The binder covered a mostly helical surface of Cas2, a CRISPR-associated protein from Bacillus, where exposed aromatic and aliphatic side chains lay among lysines, arginines and a few acidic residues. All structures and binding outcomes described here were computed, and none was measured.

The target sequence, possibly a single domain of the protein, was: MEPNKIYLFTFHCSRKEKWTIDCINERMTKLYNIKKVHNHSFLIKTTEDINILEKYLMACFDRSDTYFLVDISDQKSKFQHIEDGNISGWIENI

The starting design, an 80-residue minibinder, was: QDFEFFMYYIRRALYAAERNDREEFREALAEMAAEFPGDPPIQALIARLANATAAEVVRELRRYERYYFEQNFPGLLRRQ

The predicted pose of the binder on its target:
């Protein structure tokens, strides 16, 4: 069993923003272990390889959209006004 | 191959069909046709979808998406 990693996923879209946000939200429910930062930014806890995770998410984007996906598992974090008040515990519970 | 960009249009068409959004559905097919002009299987799919009922569209596109998902993300289907 591979260990969990935590990814930061953020994106921007210019043409079909509502569709892309809806597509990403639907895909996030299938991943289940996520924290939404805002409409364009998510934290994702999964055992999946970064390449597989990217491939899963990129089908929501056209060629003009941008996204950034990074492994932050061992990084210190600061945050404000995230709905779930125990995000530090969630991040540390890999 | 640009399978992920193809799936982008498949998902847009499916989303539109599920919501009975005919304008969005036609736009998705038109953009897919323009993105893949030299791909006869894709062009044939577009023509078939354009002439299908909404129920037929949803059924076919869900099977297409399921196949793609099963081939590329089998770990995600099992949830843990």
């Amino acid at each position: 069993m591979e260990p969990n990693k935590i990814y930061l996923f953020t994106f921007h879209c210019s043409r079909k923003e509502k569709w892309t946000i809806d597509c990403i939200n639907e895909r996030m429910t299938k991943l289940y272990n996520i924290k939404k930062v805002h409409n364009h930014s998510f934290l994702i806890k999964t055992t999946e390889d970064i390449n597989i995770l990217e491939k899963y998410l990129m089908a929501c984007f056209d060629r003009s959209d941008t996204y950034f996906l990074v492994d932050i598992s061992d990084q210190k974090s600061k945050f404000q006004h995230i709905e779930d008040g125990n995000i530090s515990g969630w991040i540390e519970n890999i | 191959q640009d399978f992920e960009f193809f799936m982008y249009y498949i998902r847009r068409a499916l989303y539109a069909a599920e919501r009975n959004d005919r304008e969005e559905f036609r736009e998705a097919l038109a953009e897919m046709a323009a993105e893949f002009p030299g791909d006869p299987p894709i062009q044939a799919l577009i023509a078939r979808l354009a002439n299908a009922t909404a129920a037929e569209v949803v059924r076919e596109l869900r099977r297409y998406e399921r196949y793609y998902f099963e081939q590329n993300f089998p770990g995600l289907l099992r949830r843990q």

On the binder's first helix, Tyr8 lay against the target's Trp19 and the stretch from Ala59 to Asp62. Glutamates on its second helix paired with the target's Arg15, Lys16 and Arg63, while its fourth helix and tail ran across the target's Lys55 and Tyr56 toward Lys30 and Tyr32. Every change below was made in the binder.

The first mutant had glutamate in place of Arg11 and lysine in place of Arg78, and it came out ahead of the starting design in the prediction. Arg11 had paired with the target's Glu26 but sat close to the like-charged Arg27. Glutamate kept its contact with the target's Trp19 and formed a salt bridge with Arg27, which lost the binder's Glu65 as a partner and touched the binder's Phe69. Relief of repulsion was a plausible cause, since neither residue at position 78 held a lasting contact. This mutant became the current lead.

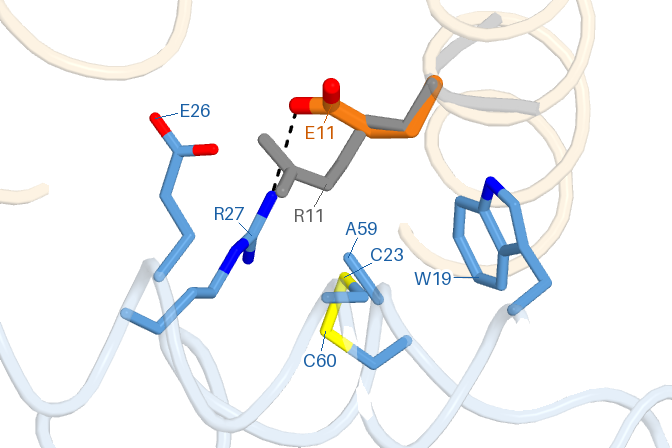
Glutamate in place of Arg11 near the target's Trp19, Glu26 and Arg27, with the old side chain gray, the new one orange and target residues blue. In every panel, a dashed line is a polar contact in that particular model; the text follows the consensus of the predictions, so the two can differ.

Proline in place of Tyr8, with aspartate in place of Glu11, came out far behind the current lead in the prediction. The mutant could not be placed reliably on the target. Proline removed a broadly engaged ring and tends to disrupt helices, while aspartate offered less reach toward the target's Arg27. Either could have been responsible.

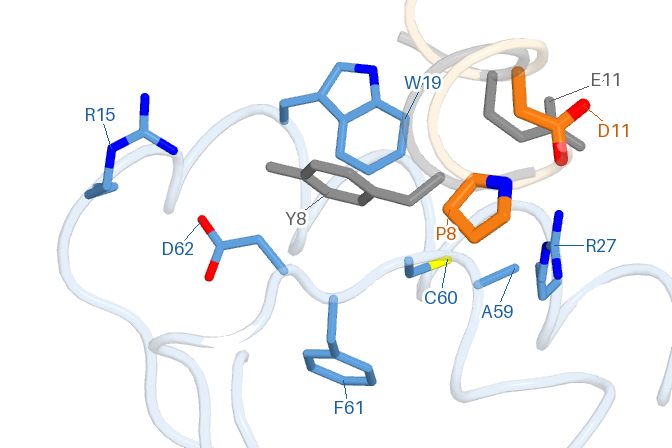
Proline in place of Tyr8 and aspartate in place of Glu11, laid onto the earlier design's pose near the target's Trp19, Arg27 and Phe61.

With alanine in place of Tyr15 and histidine in place of Glu27, the prediction put the mutant behind. Alanine still touched the target's Trp19 but lacked the tyrosine's hydrogen bond to Asp22, and histidine gave up the salt bridge with the target's Lys16. The cost could not be divided between the two changes.

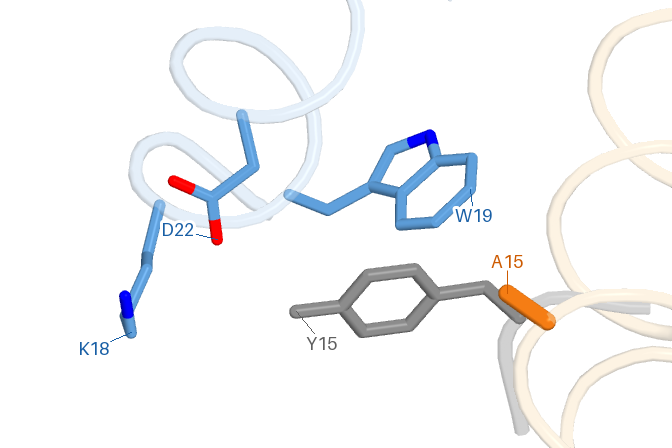
Alanine in place of Tyr15, beside the target's Lys18, Trp19 and Asp22.

Lysine in place of Glu4 and tryptophan in place of Phe69 also came out behind. Position 4 kept its contact with the target's Met58 but lost Lys55, perhaps through charge repulsion. Phe69 had rested on the target's Arg27 and Tyr56, whereas the larger tryptophan only grazed those residues and Lys30. The binder's Arg12 also slipped off the target's Lys16.

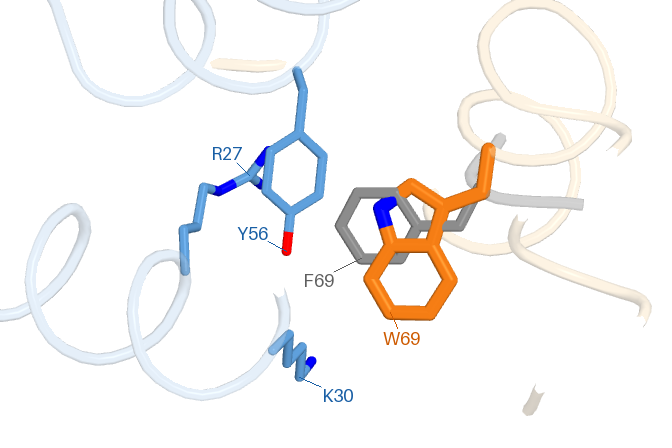
Tryptophan in place of Phe69, near the target's Arg27, Lys30 and Tyr56.

A mutant with phenylalanine in place of Tyr15 and glutamine in place of Arg79 came out about level with the current lead. The ring stayed on the target's Trp19 without the hydrogen bond to Asp22, suggesting that the hydroxyl was dispensable. Glutamine lost the arginine's faint contacts, while the binder's Lys78 gained hydrogen bonds to the target's backbone at Thr29 and Lys30, so gains and losses may have cancelled. The changes were not kept.

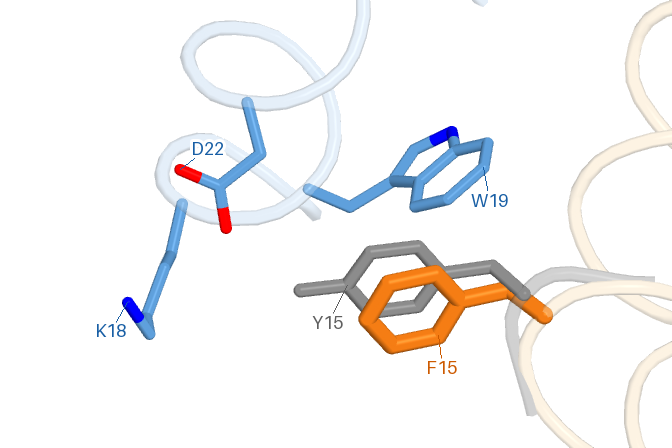
Phenylalanine in place of Tyr15, beside the target's Lys18, Trp19 and Asp22.

The prediction hardly moved for tryptophan in place of Glu31 and glutamine in place of Glu35, and the current lead stayed. The salt bridges to the target's Arg15 and Arg63 both disappeared, and neither new side chain found a partner. Those exposed pairs may have been worth little, or new contacts made up for them, including a salt bridge from the binder's Arg62 to the target's Glu26.

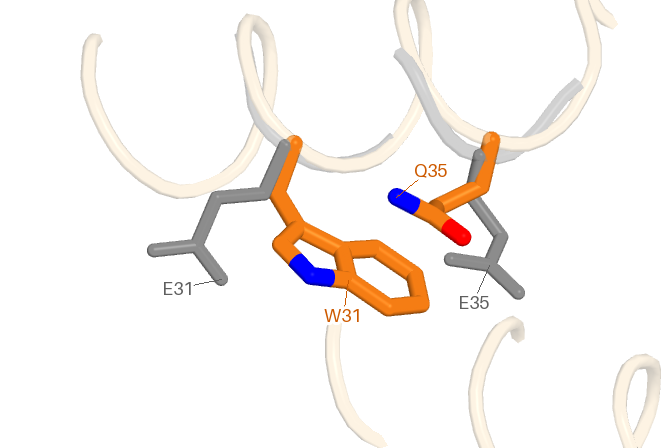
Tryptophan in place of Glu31 and glutamine in place of Glu35, with the old binder laid onto the new pose and no target residue near enough to draw.

Arginine in place of Glu27, together with tyrosine in place of Phe73, fell far behind, and no dependable binding arrangement was predicted. Glu27 had paired with the target's Lys16, which arginine would be expected to repel. Phe73 had nestled against the target's Ile52, Lys55 and Tyr56, where an added hydroxyl may have lacked room or a partner.

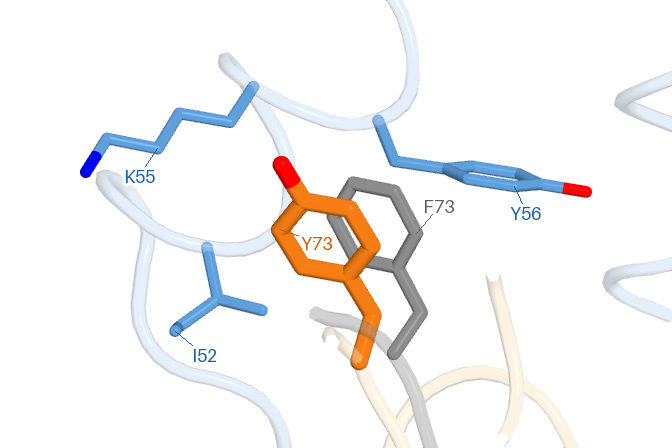
Tyrosine in place of Phe73, near the target's Ile52, Lys55 and Tyr56.

The mutant carrying tryptophan in place of Tyr8 and glutamine in place of Asn72 came out far behind in the prediction. Its position on the target was uncertain. Tryptophan may have fitted poorly where tyrosine lay between the target's Trp19 and Phe61, or the longer glutamine may have upset the hydrogen bond from Asn72 to the target's Lys55.

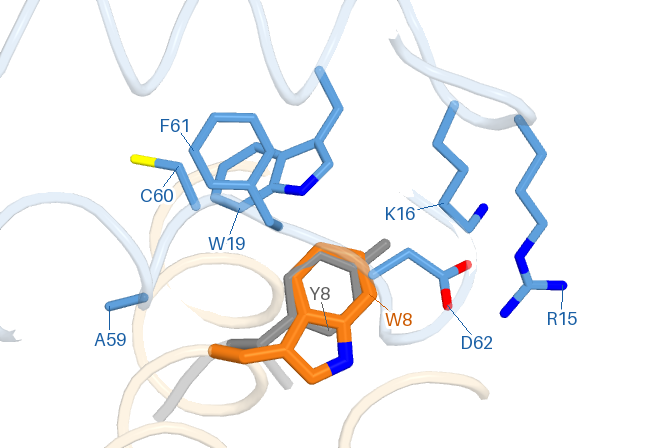
Tryptophan in place of Tyr8, among the target's Trp19, Ala59, Cys60, Phe61 and Asp62.

Arginine in place of Glu65 and asparagine in place of Phe69 came out far ahead in the prediction, giving a new current lead. Local contacts did not explain this: arginine only brushed the target's Glu26, and asparagine abandoned the phenylalanine's contacts with the target's Arg27 and Tyr56. The gains appeared in the tail, where the binder's Leu76 reached the target's Thr46 and Leu53, and the binder's Leu77 settled on Tyr56. Less bulk at position 69 may have let the tail seat itself, consistent with tryptophan's poor showing there, although neither change was tested alone.

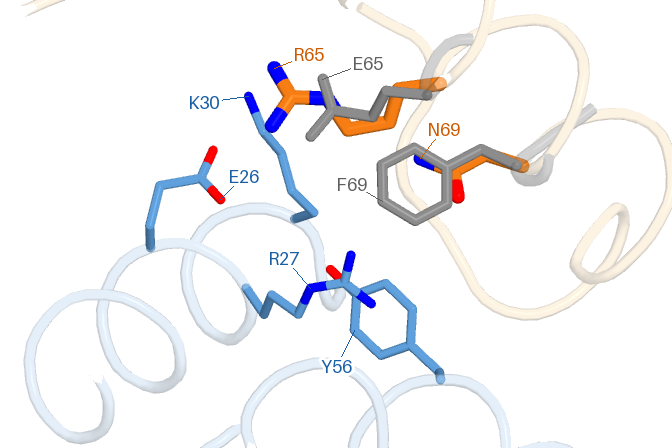
Asparagine in place of Phe69 and arginine in place of Glu65, near the target's Glu26, Arg27, Lys30 and Tyr56.

Aspartate in place of Phe5 and arginine in place of Lys78 left the mutant far behind this lead. Aspartate traded the ring's contact with the target's Asp62 and Arg63 for a salt bridge with Arg63. In the current lead, Lys78 hydrogen-bonded to the target's backbone at Thr29 and Lys30 and lay along Lys30, Leu31 and Tyr32. Arginine kept none of this despite its equal charge, so a loosened tail was a likely contributor.

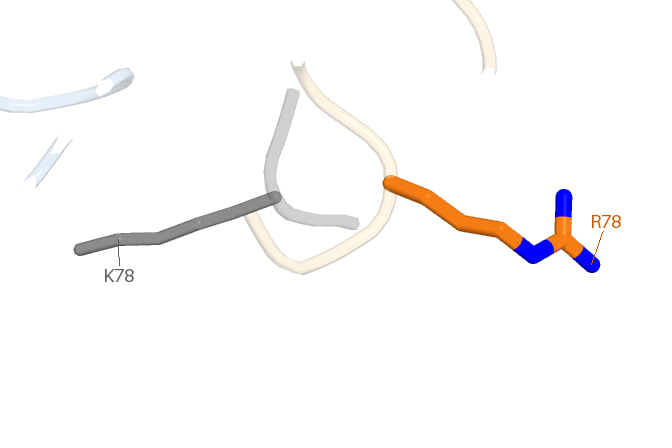
Arginine in place of Lys78, with the old binder laid onto the new pose and no target residue within drawing range.

For arginine in place of Phe5 and aspartate in place of Glu35, the prediction was roughly a tie, and neither was adopted. The new arginine lay against the target's Arg63 despite their like charges, aspartate preserved the salt bridge to that residue, and the binder's Glu4 paired with the target's Lys55. A ring at position 5 therefore seemed optional.

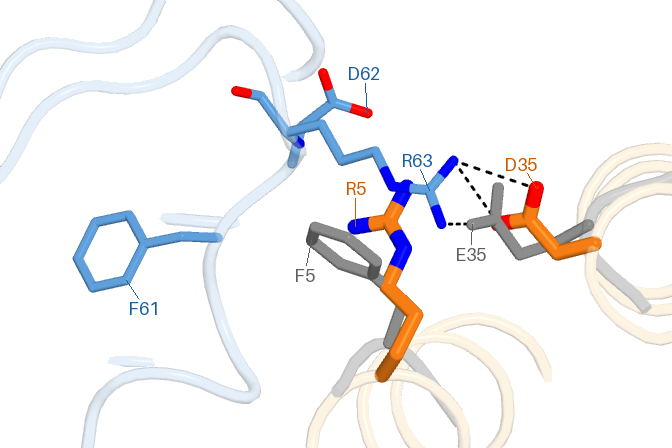
Arginine in place of Phe5 and aspartate in place of Glu35, near the target's Phe61, Asp62 and Arg63.

Phenylalanine in place of Met32, again with aspartate in place of Glu35, came out about even and was set aside. Position 32 stayed out of the interface, and the shorter acid once more reached the target's Arg63. The binder's Arg12 lost touch with the target's Lys16 at no evident cost.

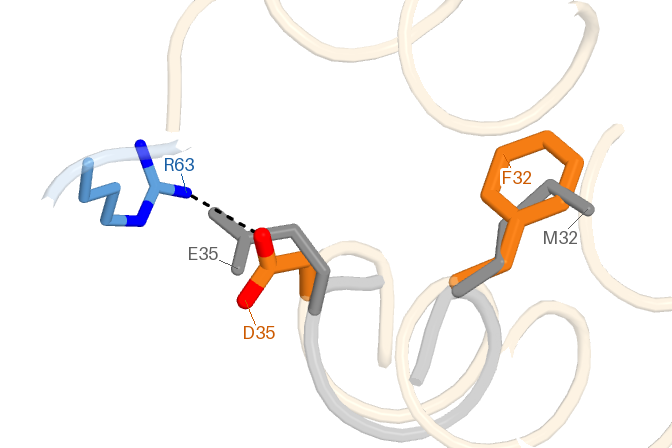
Aspartate in place of Glu35 and phenylalanine in place of Met32, with the target's Arg63.

With leucine in place of both Arg12 and Glu31, the mutant came out behind in the prediction. Leucine at position 12 stayed on the target's Trp19 and removed a positive charge near Arg15 and Lys16, but no longer touched Lys16. Salt bridges from the binder's Glu31 to Arg15 and from its Glu27 to Lys16 also vanished. Since losing Glu31 had been tolerated earlier, the weakened hold around the target's Lys16 was the likelier cause.

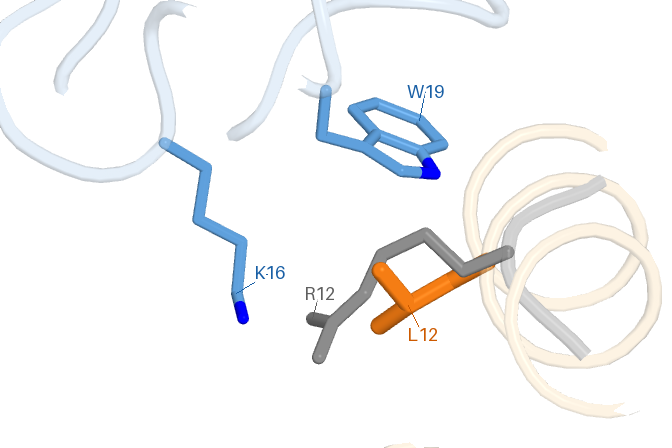
Leucine in place of Arg12, beside the target's Lys16 and Trp19.

Histidine in place of Tyr15 and proline in place of Arg79 came out ahead, and this mutant became the current lead. Histidine made only glancing contact with the target's Trp19, less than tyrosine had. Proline rested against the target's Tyr32, which arginine had merely skimmed. Proline often sits well on aromatic rings and could also have stiffened the tail, making it the more plausible, though unproven, source of the gain.

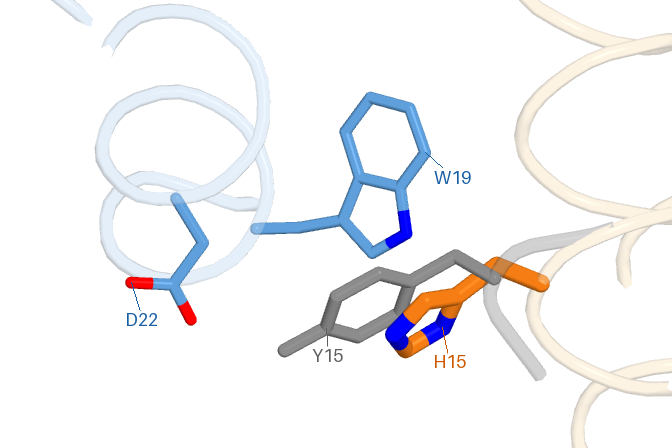
Histidine in place of Tyr15, near the target's Trp19 and Asp22.

The prediction put leucine in place of Glu35, combined with tryptophan in place of Phe73, far behind. No trustworthy arrangement of the complex emerged. Leucine could not pair with the target's Arg63, but that bridge had been expendable before. Suspicion therefore fell on enlarging the ring that lay against the target's Lys55 and Tyr56, as the tyrosine mutant had also suggested.

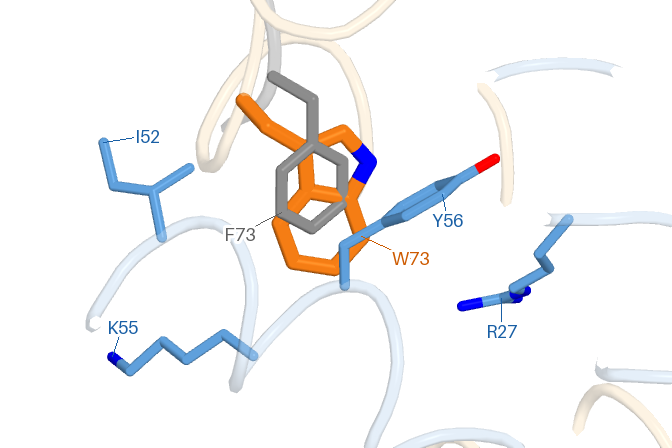
Tryptophan in place of Phe73, near the target's Arg27, Ile52, Lys55 and Tyr56.

Glutamine in place of Tyr8 and arginine in place of Asn20 came out far behind in the prediction. Glutamine lost the target's Trp19 and Cys60 and scarcely reached Ala59, Phe61 and Asp62. Position 20 made no lasting contact either way, which pointed to the missing tyrosine. Taken with the proline and tryptophan mutants, this suggested that the site needed a ring of about tyrosine's shape.

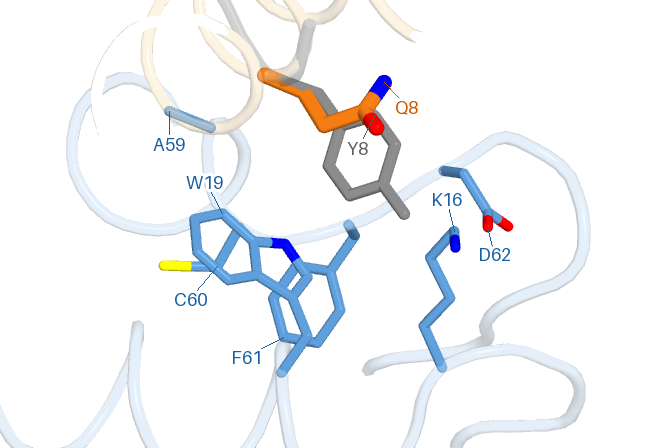
Glutamine in place of Tyr8, among the target's Trp19, Ala59, Cys60, Phe61 and Asp62.

Arginine in place of Pro41 and leucine in place of Ala52 came out about level with the current lead and were not kept. Neither position engaged the target before or after, which fitted the unchanged prediction.

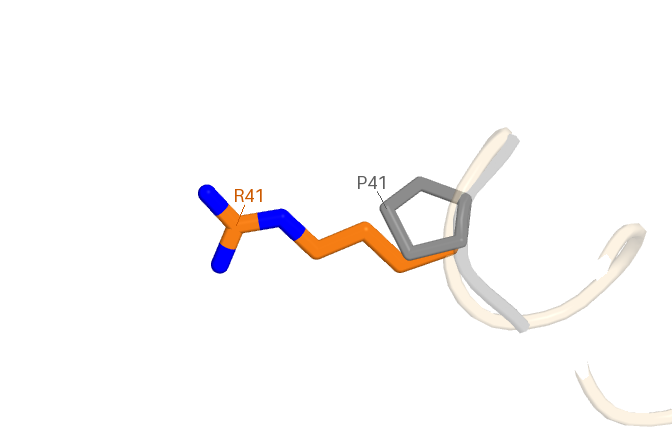
Arginine in place of Pro41, with no target residue close enough to be shown.

The best design overall carried Glu11, His15, Arg65, Asn69, Lys78 and Pro79. It came out far ahead of the starting design in the prediction, with a confidently modelled interface.

Its sequence was: QDFEFFMYYIERALHAAERNDREEFREALAEMAAEFPGDPPIQALIARLANATAAEVVRELRRYRRYYNEQNFPGLLKPQ

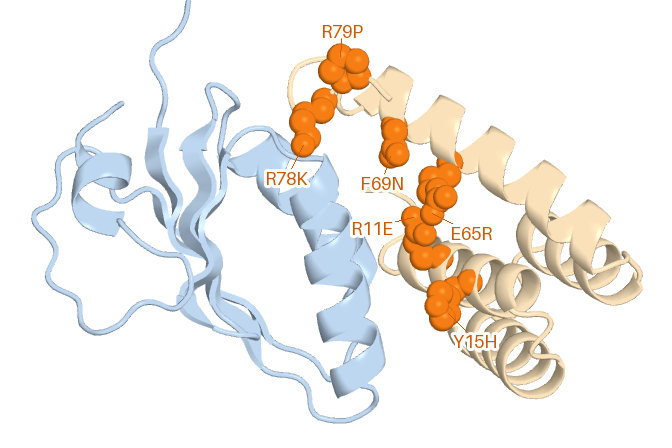
The whole final complex, with the target pale blue, the binder pale orange and the side chains that differ from the start as orange spheres.

The predictions favored a binder held at two regions, although paired changes left each position's role an inference. At one, the binder's Tyr8 filled the site formed by the target's Trp19 and Ala59 to Asp62. Around it, the favored arrangement had an acid at position 11 facing the target's Arg27, Arg12 lying along the target's Lys16 and Trp19, and glutamates at 24 and 27 pairing with Lys16.

At the other, the binder's Asn72 and Phe73 met the target's Lys55, while Phe73 and the leucines at 76 and 77 covered the target's Tyr56. A small polar residue at 69, alongside Arg65, accompanied this close seating of the tail. Lysine at 78 held the target's backbone at Thr29 and Lys30, and proline at 79 rested on the target's Tyr32.

Binder positions 5, 15, 31 and 35 accepted some substitutions, and 32, 41 and 52 lay outside the interface. The predictions argued against replacing Tyr8, enlarging the rings at 69 or 73, removing the acid at 27, putting leucine at 12, or returning arginine to 78.